Scientist: Our target is a DUF2017 domain-containing protein from Ereboglobus, and the site is mostly helical, with an adjoining strand and loop.

The target sequence is: MSRIEITLSLKIVAPLLDLLKATADELKTQLAVQLHPPANGDDAEMDEMWRDSLLSTQNEGVGVLLALFDGNFFETGVVTINAAESMQIIRACTALRLQMRLRQLADIPDETLEQGIGDFDALQPAARRALMAYMFLATLQELIIRHFEP

The starting nanobody is: QVQLVESGGGLVQAGGSLRLSCAASGFNPSSAEMGWYRQAPGKEREFVAAIIWILEITYYADSVKGRFTISRDNAKNTVYLQMNSLKPEDTAVYYCAVRRSSYIRMGRGYLYWGQGTQVTVSS

Folding the sequences together gives this model.
């Protein structure tokens, strides 16, 4: 069985968790990825059941991600990710990142996100925190991919 | 232009310590991942340690975990590798590397290499 341990700076990461939690709360009733239901002959009840299933799957994954920040994380800064949960965590990171782009990061052009912010410390504190959280989630995804891809 | 200058290599007895330094210039460290790789004679270059600069996220190869520590000094644009409890199998040329990271996709961008610094651990 494969797992990865990542050492995080408590000083930097702990302040980001409130934003992650708030974003997760928004996703309880909102799909981060807008999908069309399968063709089913205009069956509104089936469409609603399909959407509810997607929400349940999304938010189960968000729960797995948030559970990484347990008592051990707050004591040592260490987060452990195992292979069995890796895809759920990657998808949860995507969902949170998409939601942040719709909210706190809506006014930041994609080119700026791609190139990085040159004067990070000049940003307003809320924008700085959102970019930090966004980049943190992107880092978790990349580390999972690097470690668990054969 | 990106420049990476390694220092701190040398000869050390098994069980000893060395501290490698990598001074960086020519890029914005706030969107960078910096790290150390090593290459022993006749072997492929392998990952040792990395730090995501602005987040201070660190991670290590299993072979060095608990013995090596990567860190940074913002004021000097310098990354350090503190190597403790050195073993003969740690003998290699150690390369500093930098990768530009984007907020959309971490790990995208070029990997730039320093010249390398020799670390030799004798029995």

Colleague: All structures, and every verdict on whether binding rises, falls or holds, are computed rather than measured. Numbering runs sequentially along each chain, without an antibody scheme.

Scientist: Binder Ile57, in CDR2, rests against target Leu8, Phe136 and Thr139. Is the I57M variant predicted to bind better, worse or the same as the starting design?

Colleague: Better, so it becomes the incumbent, our best so far. Methionine keeps those contacts and adds target Ile6 and Leu140. Its longer, flexible chain probably fills the space between strand and helix more completely.

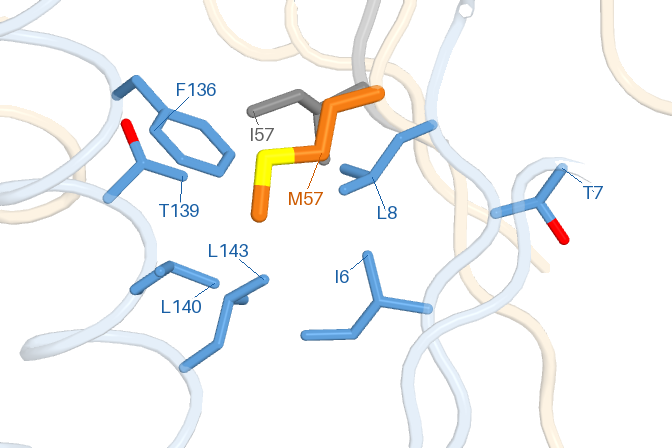
I57M near target Ile6, Leu8, Phe136 and Leu140, with the old side chain gray, the new orange and target residues blue. Dashes in these pictures mark polar contacts in a single prediction; the text counts only contacts that most of the models share.

Scientist: Binder Ile52 touches target Thr139, while Ser102 in CDR3 hydrogen-bonds to target Glu114's backbone. Is I52L with S102R predicted to bind worse than the incumbent?

Colleague: Yes, worse. Leucine still meets Thr139, but arginine only grazes target Glu114 and Ala138. The lost hydrogen bond may matter, though neither substitution is isolated.

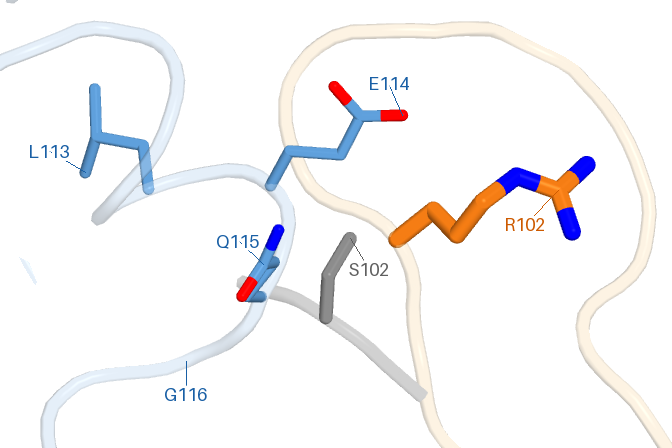
S102R beside target Leu113, Glu114 and Gln115.

Scientist: Binder Met57 sits among that strand's and helix's hydrophobic residues. Is M57S, with S102R again replacing the serine at target Glu114, a predicted improvement or regression?

Colleague: A large regression, with no reliable bound structure. Serine is probably too small and polar for that space, although the arginine may contribute.

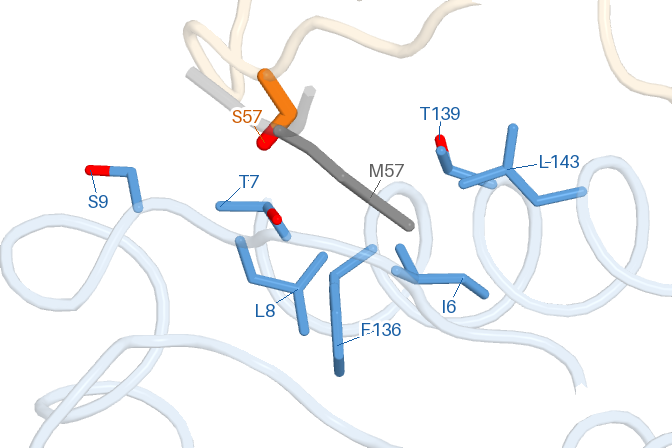
M57S near target Ile6, Leu8 and Phe136.

Scientist: Binder Tyr103 shares a backbone hydrogen bond with target Leu113 and contacts Gly116, Leu131 and Met135. Is Y103F, with the reversion M57I, expected to be better, worse or the same?

Colleague: Worse. Phenylalanine keeps that bond and packs broadly, but isoleucine gives up target Ile6 and Leu140, and binder Lys65 loses its salt bridge to target Glu5. Undoing the earlier gain is a plausible cause.

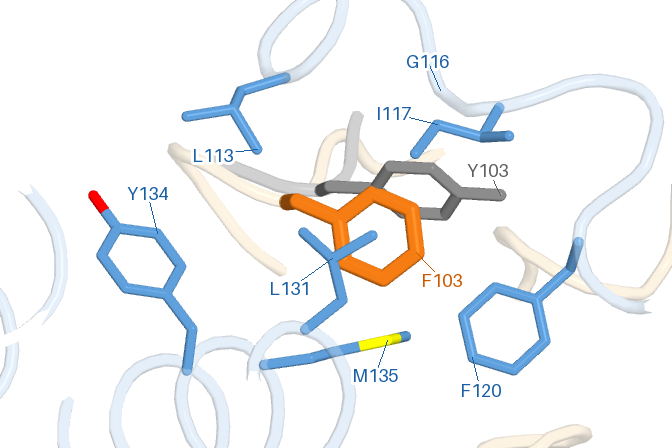
Y103F among target Leu113, Ile117, Phe120 and Met135.

Scientist: Y103P replaces the same tyrosine, and R108S removes a CDR3 salt bridge to target Glu142. Is this variant predicted to bind worse?

Colleague: No, it's better, and both substitutions carry forward. Proline lies against target Leu113, Gly116 and Met135, serine makes no lasting contact, and binder Met106 gains target Thr139. Proline cannot donate a backbone hydrogen bond but may stiffen the loop; either substitution could be responsible.

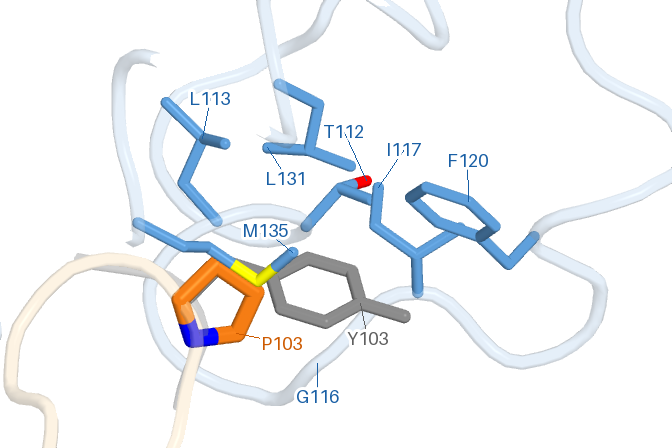
Y103P beside target Leu113, Gly116 and Met135.

Scientist: Binder Glu56 leans on target Ile12. For modelled binding, is E56T an improvement or a regression?

Colleague: A regression. Threonine merely brushes target Thr7, Leu8, Ser9 and Ile12, suggesting that glutamate's longer side chain supplies useful reach.

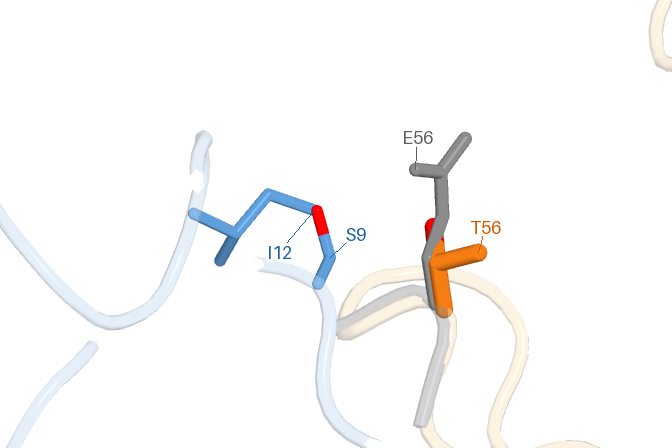
E56T near target Ser9 and Ile12.

Scientist: Binder Ser30, in CDR1, has no consistent partner. Does S30I come out better, worse or the same in the predictions?

Colleague: Better, and it joins the incumbent. Isoleucine reaches target Phe120 and Met135, probably covering more of that hydrophobic patch. Binder Ser102 also gains a hydrogen bond to target Leu113, and binder Gly107 one to target Arg146.

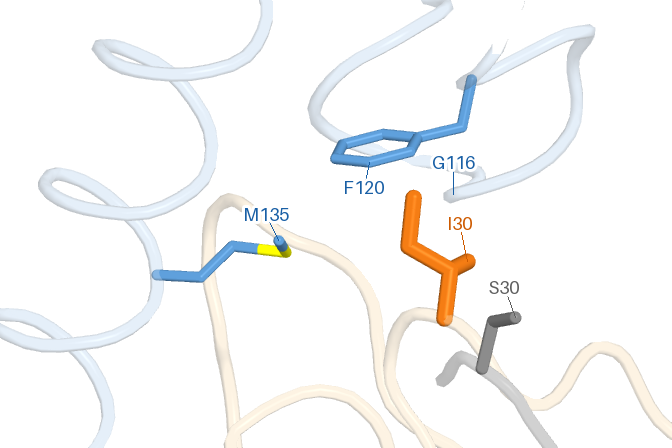
S30I beside target Phe120 and Met135.

Scientist: Binder Ile30 now covers that patch, and Leu55 contacts target Phe136. Is I30Y with L55M expected to bind worse?

Colleague: Yes, far worse. Tyrosine keeps the same partners and methionine adds target Met132 and Met135, but hydrogen bonds to target Arg146 and Leu113 disappear elsewhere. One or both replacements may push the binder out of position.

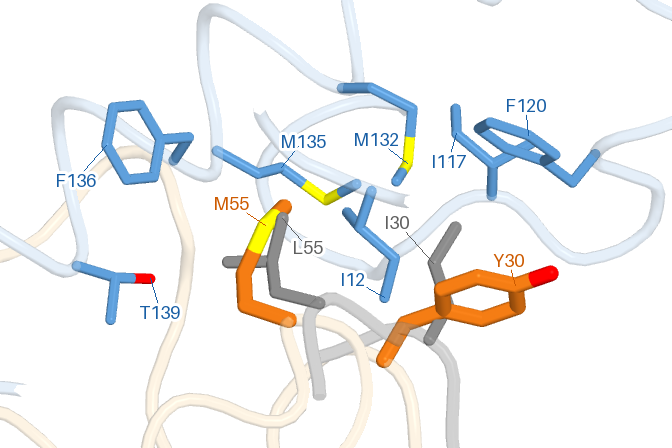
L55M and I30Y around target Phe120, Met132, Met135 and Phe136.

Scientist: Binder Arg99, in CDR3, lies near another positive charge, target Arg146. Is R99N a predicted improvement or regression?

Colleague: A large regression. Asparagine finds no stable contact, and binder Ser102 and Pro103 lose contacts around target Leu113 and Glu114. Despite the apparent repulsion, arginine may support the loop's shape.

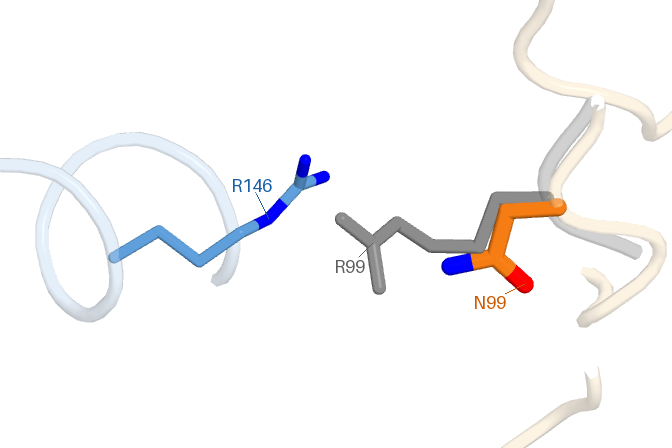
R99N near target Arg146.

Scientist: Neither Pro29 in CDR1 nor Arg100 in CDR3 steadily touches the target. Is P29F with R100I predicted to be better, worse or the same?

Colleague: Better, and both are kept. Neither new residue steadily touches it either, so the contacts don't explain the gain.

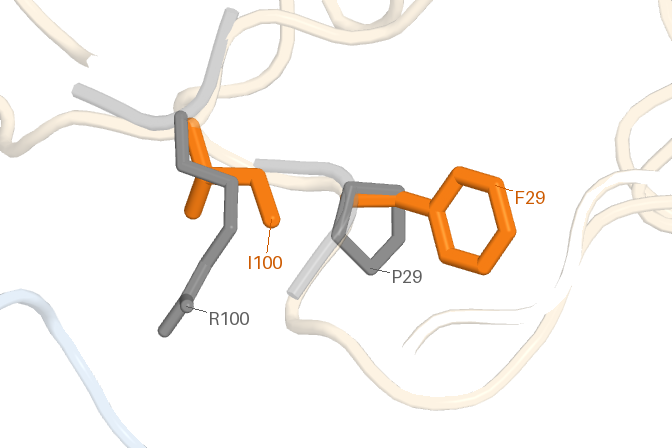
P29F and R100I, with no target residue close enough to draw.

Scientist: Binder Ile104 contacts target Leu113 and Glu114, and its backbone hydrogen-bonds to target Arg97 and Leu113. Is I104V worse in computed binding?

Colleague: No, they're comparable, so the incumbent stays. Valine preserves those interactions, though binder Pro103 loses target Gly116. Isoleucine's extra carbon seems dispensable.

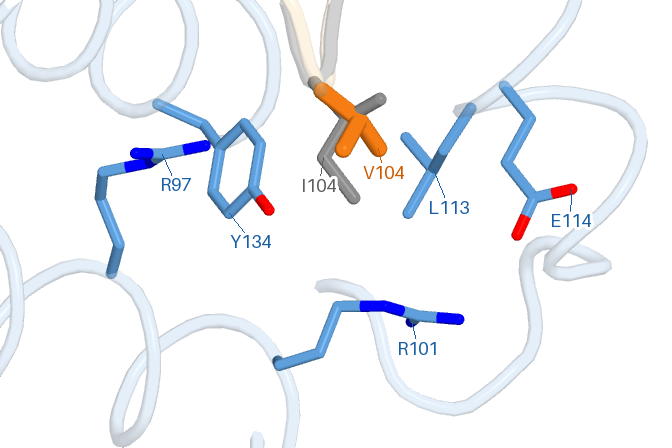
I104V beside target Arg97, Leu113 and Glu114.

Scientist: I104M replaces that same isoleucine, and R99Y the arginine near target Arg146. Together, are they a predicted improvement or regression?

Colleague: A regression. Tyrosine hydrogen-bonds to target Glu142 and lies against Arg146. Methionine adds target Asp110, but position 104 loses its backbone bonds. That loss, or removing Arg99 again, could outweigh the gains.

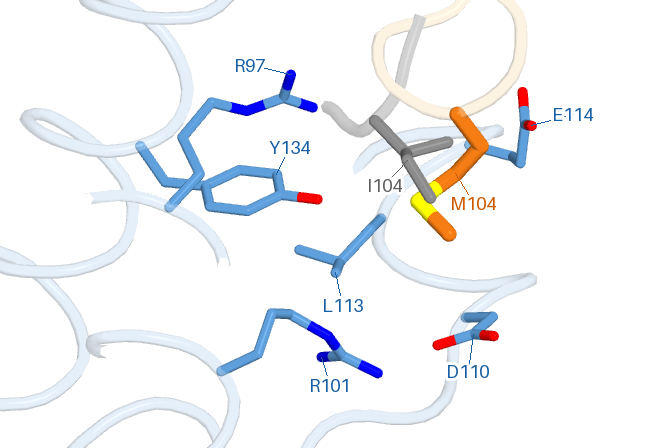
I104M near target Arg97, Asp110, Leu113 and Glu114.

Scientist: Binder Leu55 and Glu56 touch target Phe136 and Ile12, respectively. Is L55K with E56I expected to bind better, worse or the same?

Colleague: Far worse, and no dependable complex emerges. Placing lysine's charge against a hydrophobic surface could be costly, as could losing glutamate's reach.

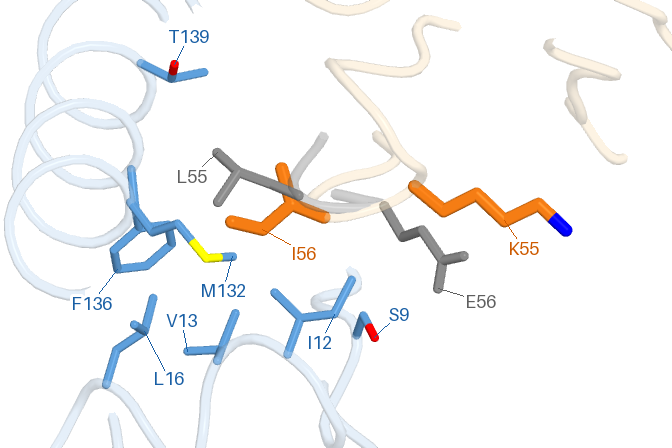
E56I and L55K near target Ile12, Met132 and Phe136.

Scientist: Binder Glu33, in CDR1, forms a salt bridge with target Arg146. Is E33Q predicted to bind worse than the incumbent?

Colleague: Yes, far worse. Glutamine only skims target Glu142, and hydrogen bonds to target Arg146 and Leu113 vanish elsewhere. Since glutamine is similar in size, the negative charge is probably what matters.

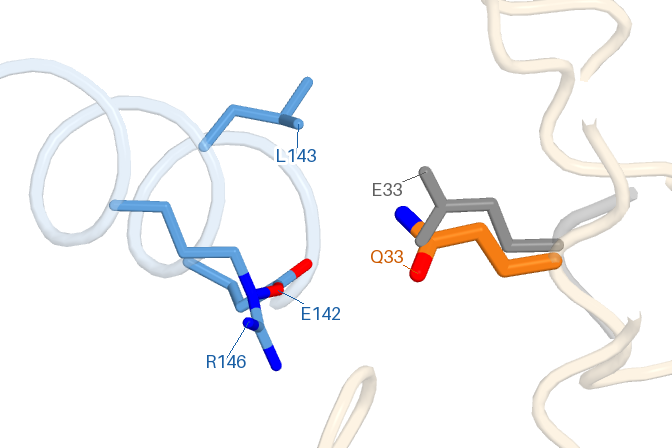
E33Q beside target Glu142 and Arg146.

Scientist: Binder Asn28 hydrogen-bonds to target Ile117's backbone, while Pro103 nestles against target Leu113, Gly116, Leu131 and Met135. Is N28G with P103A a modelled improvement or regression?

Colleague: A regression. Glycine loses the bond, while alanine gains a backbone bond to Leu113 but gives up Gly116 and Leu131. Both substitutions may loosen their loops, and their effects can't be separated.

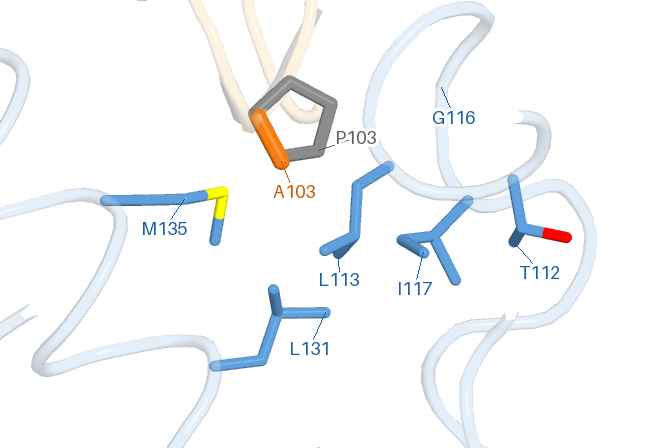
P103A among target Leu113, Gly116, Leu131 and Met135.

Scientist: E33K reverses the binder charge paired with target Arg146. Is predicted binding better, worse or the same?

Colleague: Far worse. Lysine bridges to target Glu142 instead, while binder Tyr59 loses its hydrogen bond to Arg146 and binder Lys65 its bridge to target Glu5. As with glutamine, losing the original charge pair is the likely cost.

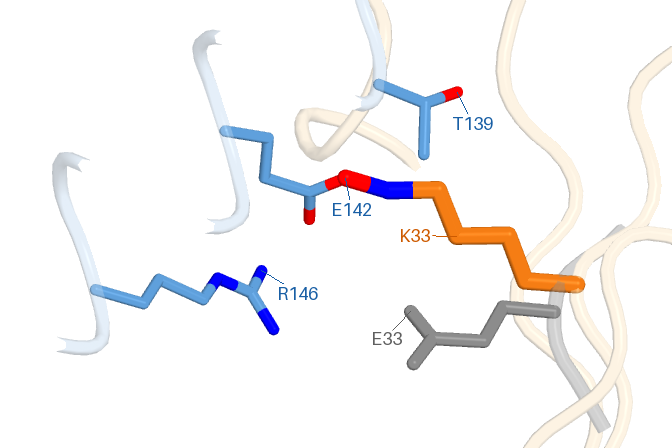
E33K near target Glu142 and Arg146.

Scientist: Binder Tyr59 contacts target Leu143 besides bonding to Arg146, and binder Gly107 just grazes target Glu142 and Arg146. Is Y59V with G107D expected to bind worse?

Colleague: Yes, far worse. Valine touches target Ile6 and Leu143 but lacks tyrosine's hydrogen-bonding hydroxyl, and aspartate finds no lasting partner. The missing bond or a distorted CDR3 could be responsible.

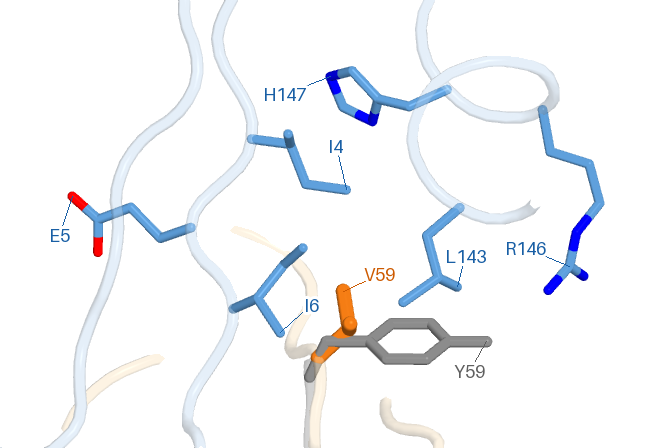
Y59V beside target Ile6, Leu143 and Arg146.

Scientist: Which design is best overall?

Colleague: The one carrying P29F, S30I, I57M, R100I, Y103P and R108S. It is predicted to bind far better than the start, with a confidently modelled interface.

Its sequence is: QVQLVESGGGLVQAGGSLRLSCAASGFNFISAEMGWYRQAPGKEREFVAAIIWILEMTYYADSVKGRFTISRDNAKNTVYLQMNSLKPEDTAVYYCAVRISSPIRMGSGYLYWGQGTQVTVSS

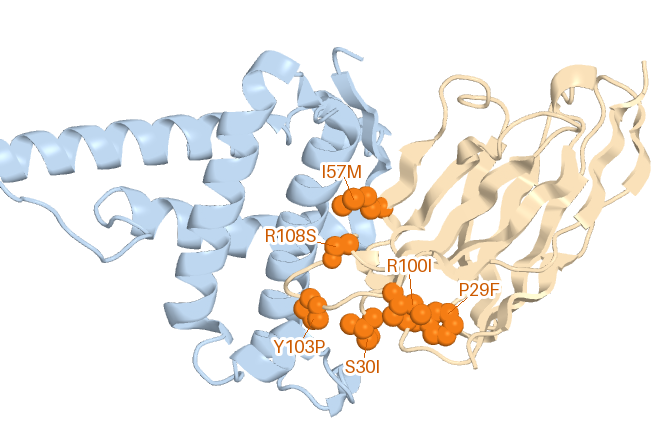
The final complex, with the target pale blue, the binder pale orange and side chains that differ from the start as orange spheres.

Scientist: So what does this target want from a binder?

Colleague: The predictions favor hydrophobic cover over target Phe120, Met132, Met135, Phe136 and Thr139, supplied by binder Ile30, Ile52, Ile54, Leu55 and Met106. They favor a long, flexible Met57 reaching toward the target strand, where binder Thr58 pairs backbones with target Thr7 and, nearby, binder Glu56 meets target Ile12.

Around that core, they favor an acidic Glu33 and a hydrogen-bonding Tyr59 facing target Arg146, with binder Asn28 bonding to target Ile117. In CDR3, the preferred combination keeps Arg99 and sets Ser102, Pro103 and a branched isoleucine or valine at 104 against target Leu113 and Glu114.

They disfavor neutralizing or reversing binder Glu33, or shortening Glu56 to threonine or Arg99 to asparagine. More tentatively, because these come from paired substitutions, they disfavor charged or small polar residues at 55 and 57, extra bulk at 30, and trading hydrogen bonds for additional packing.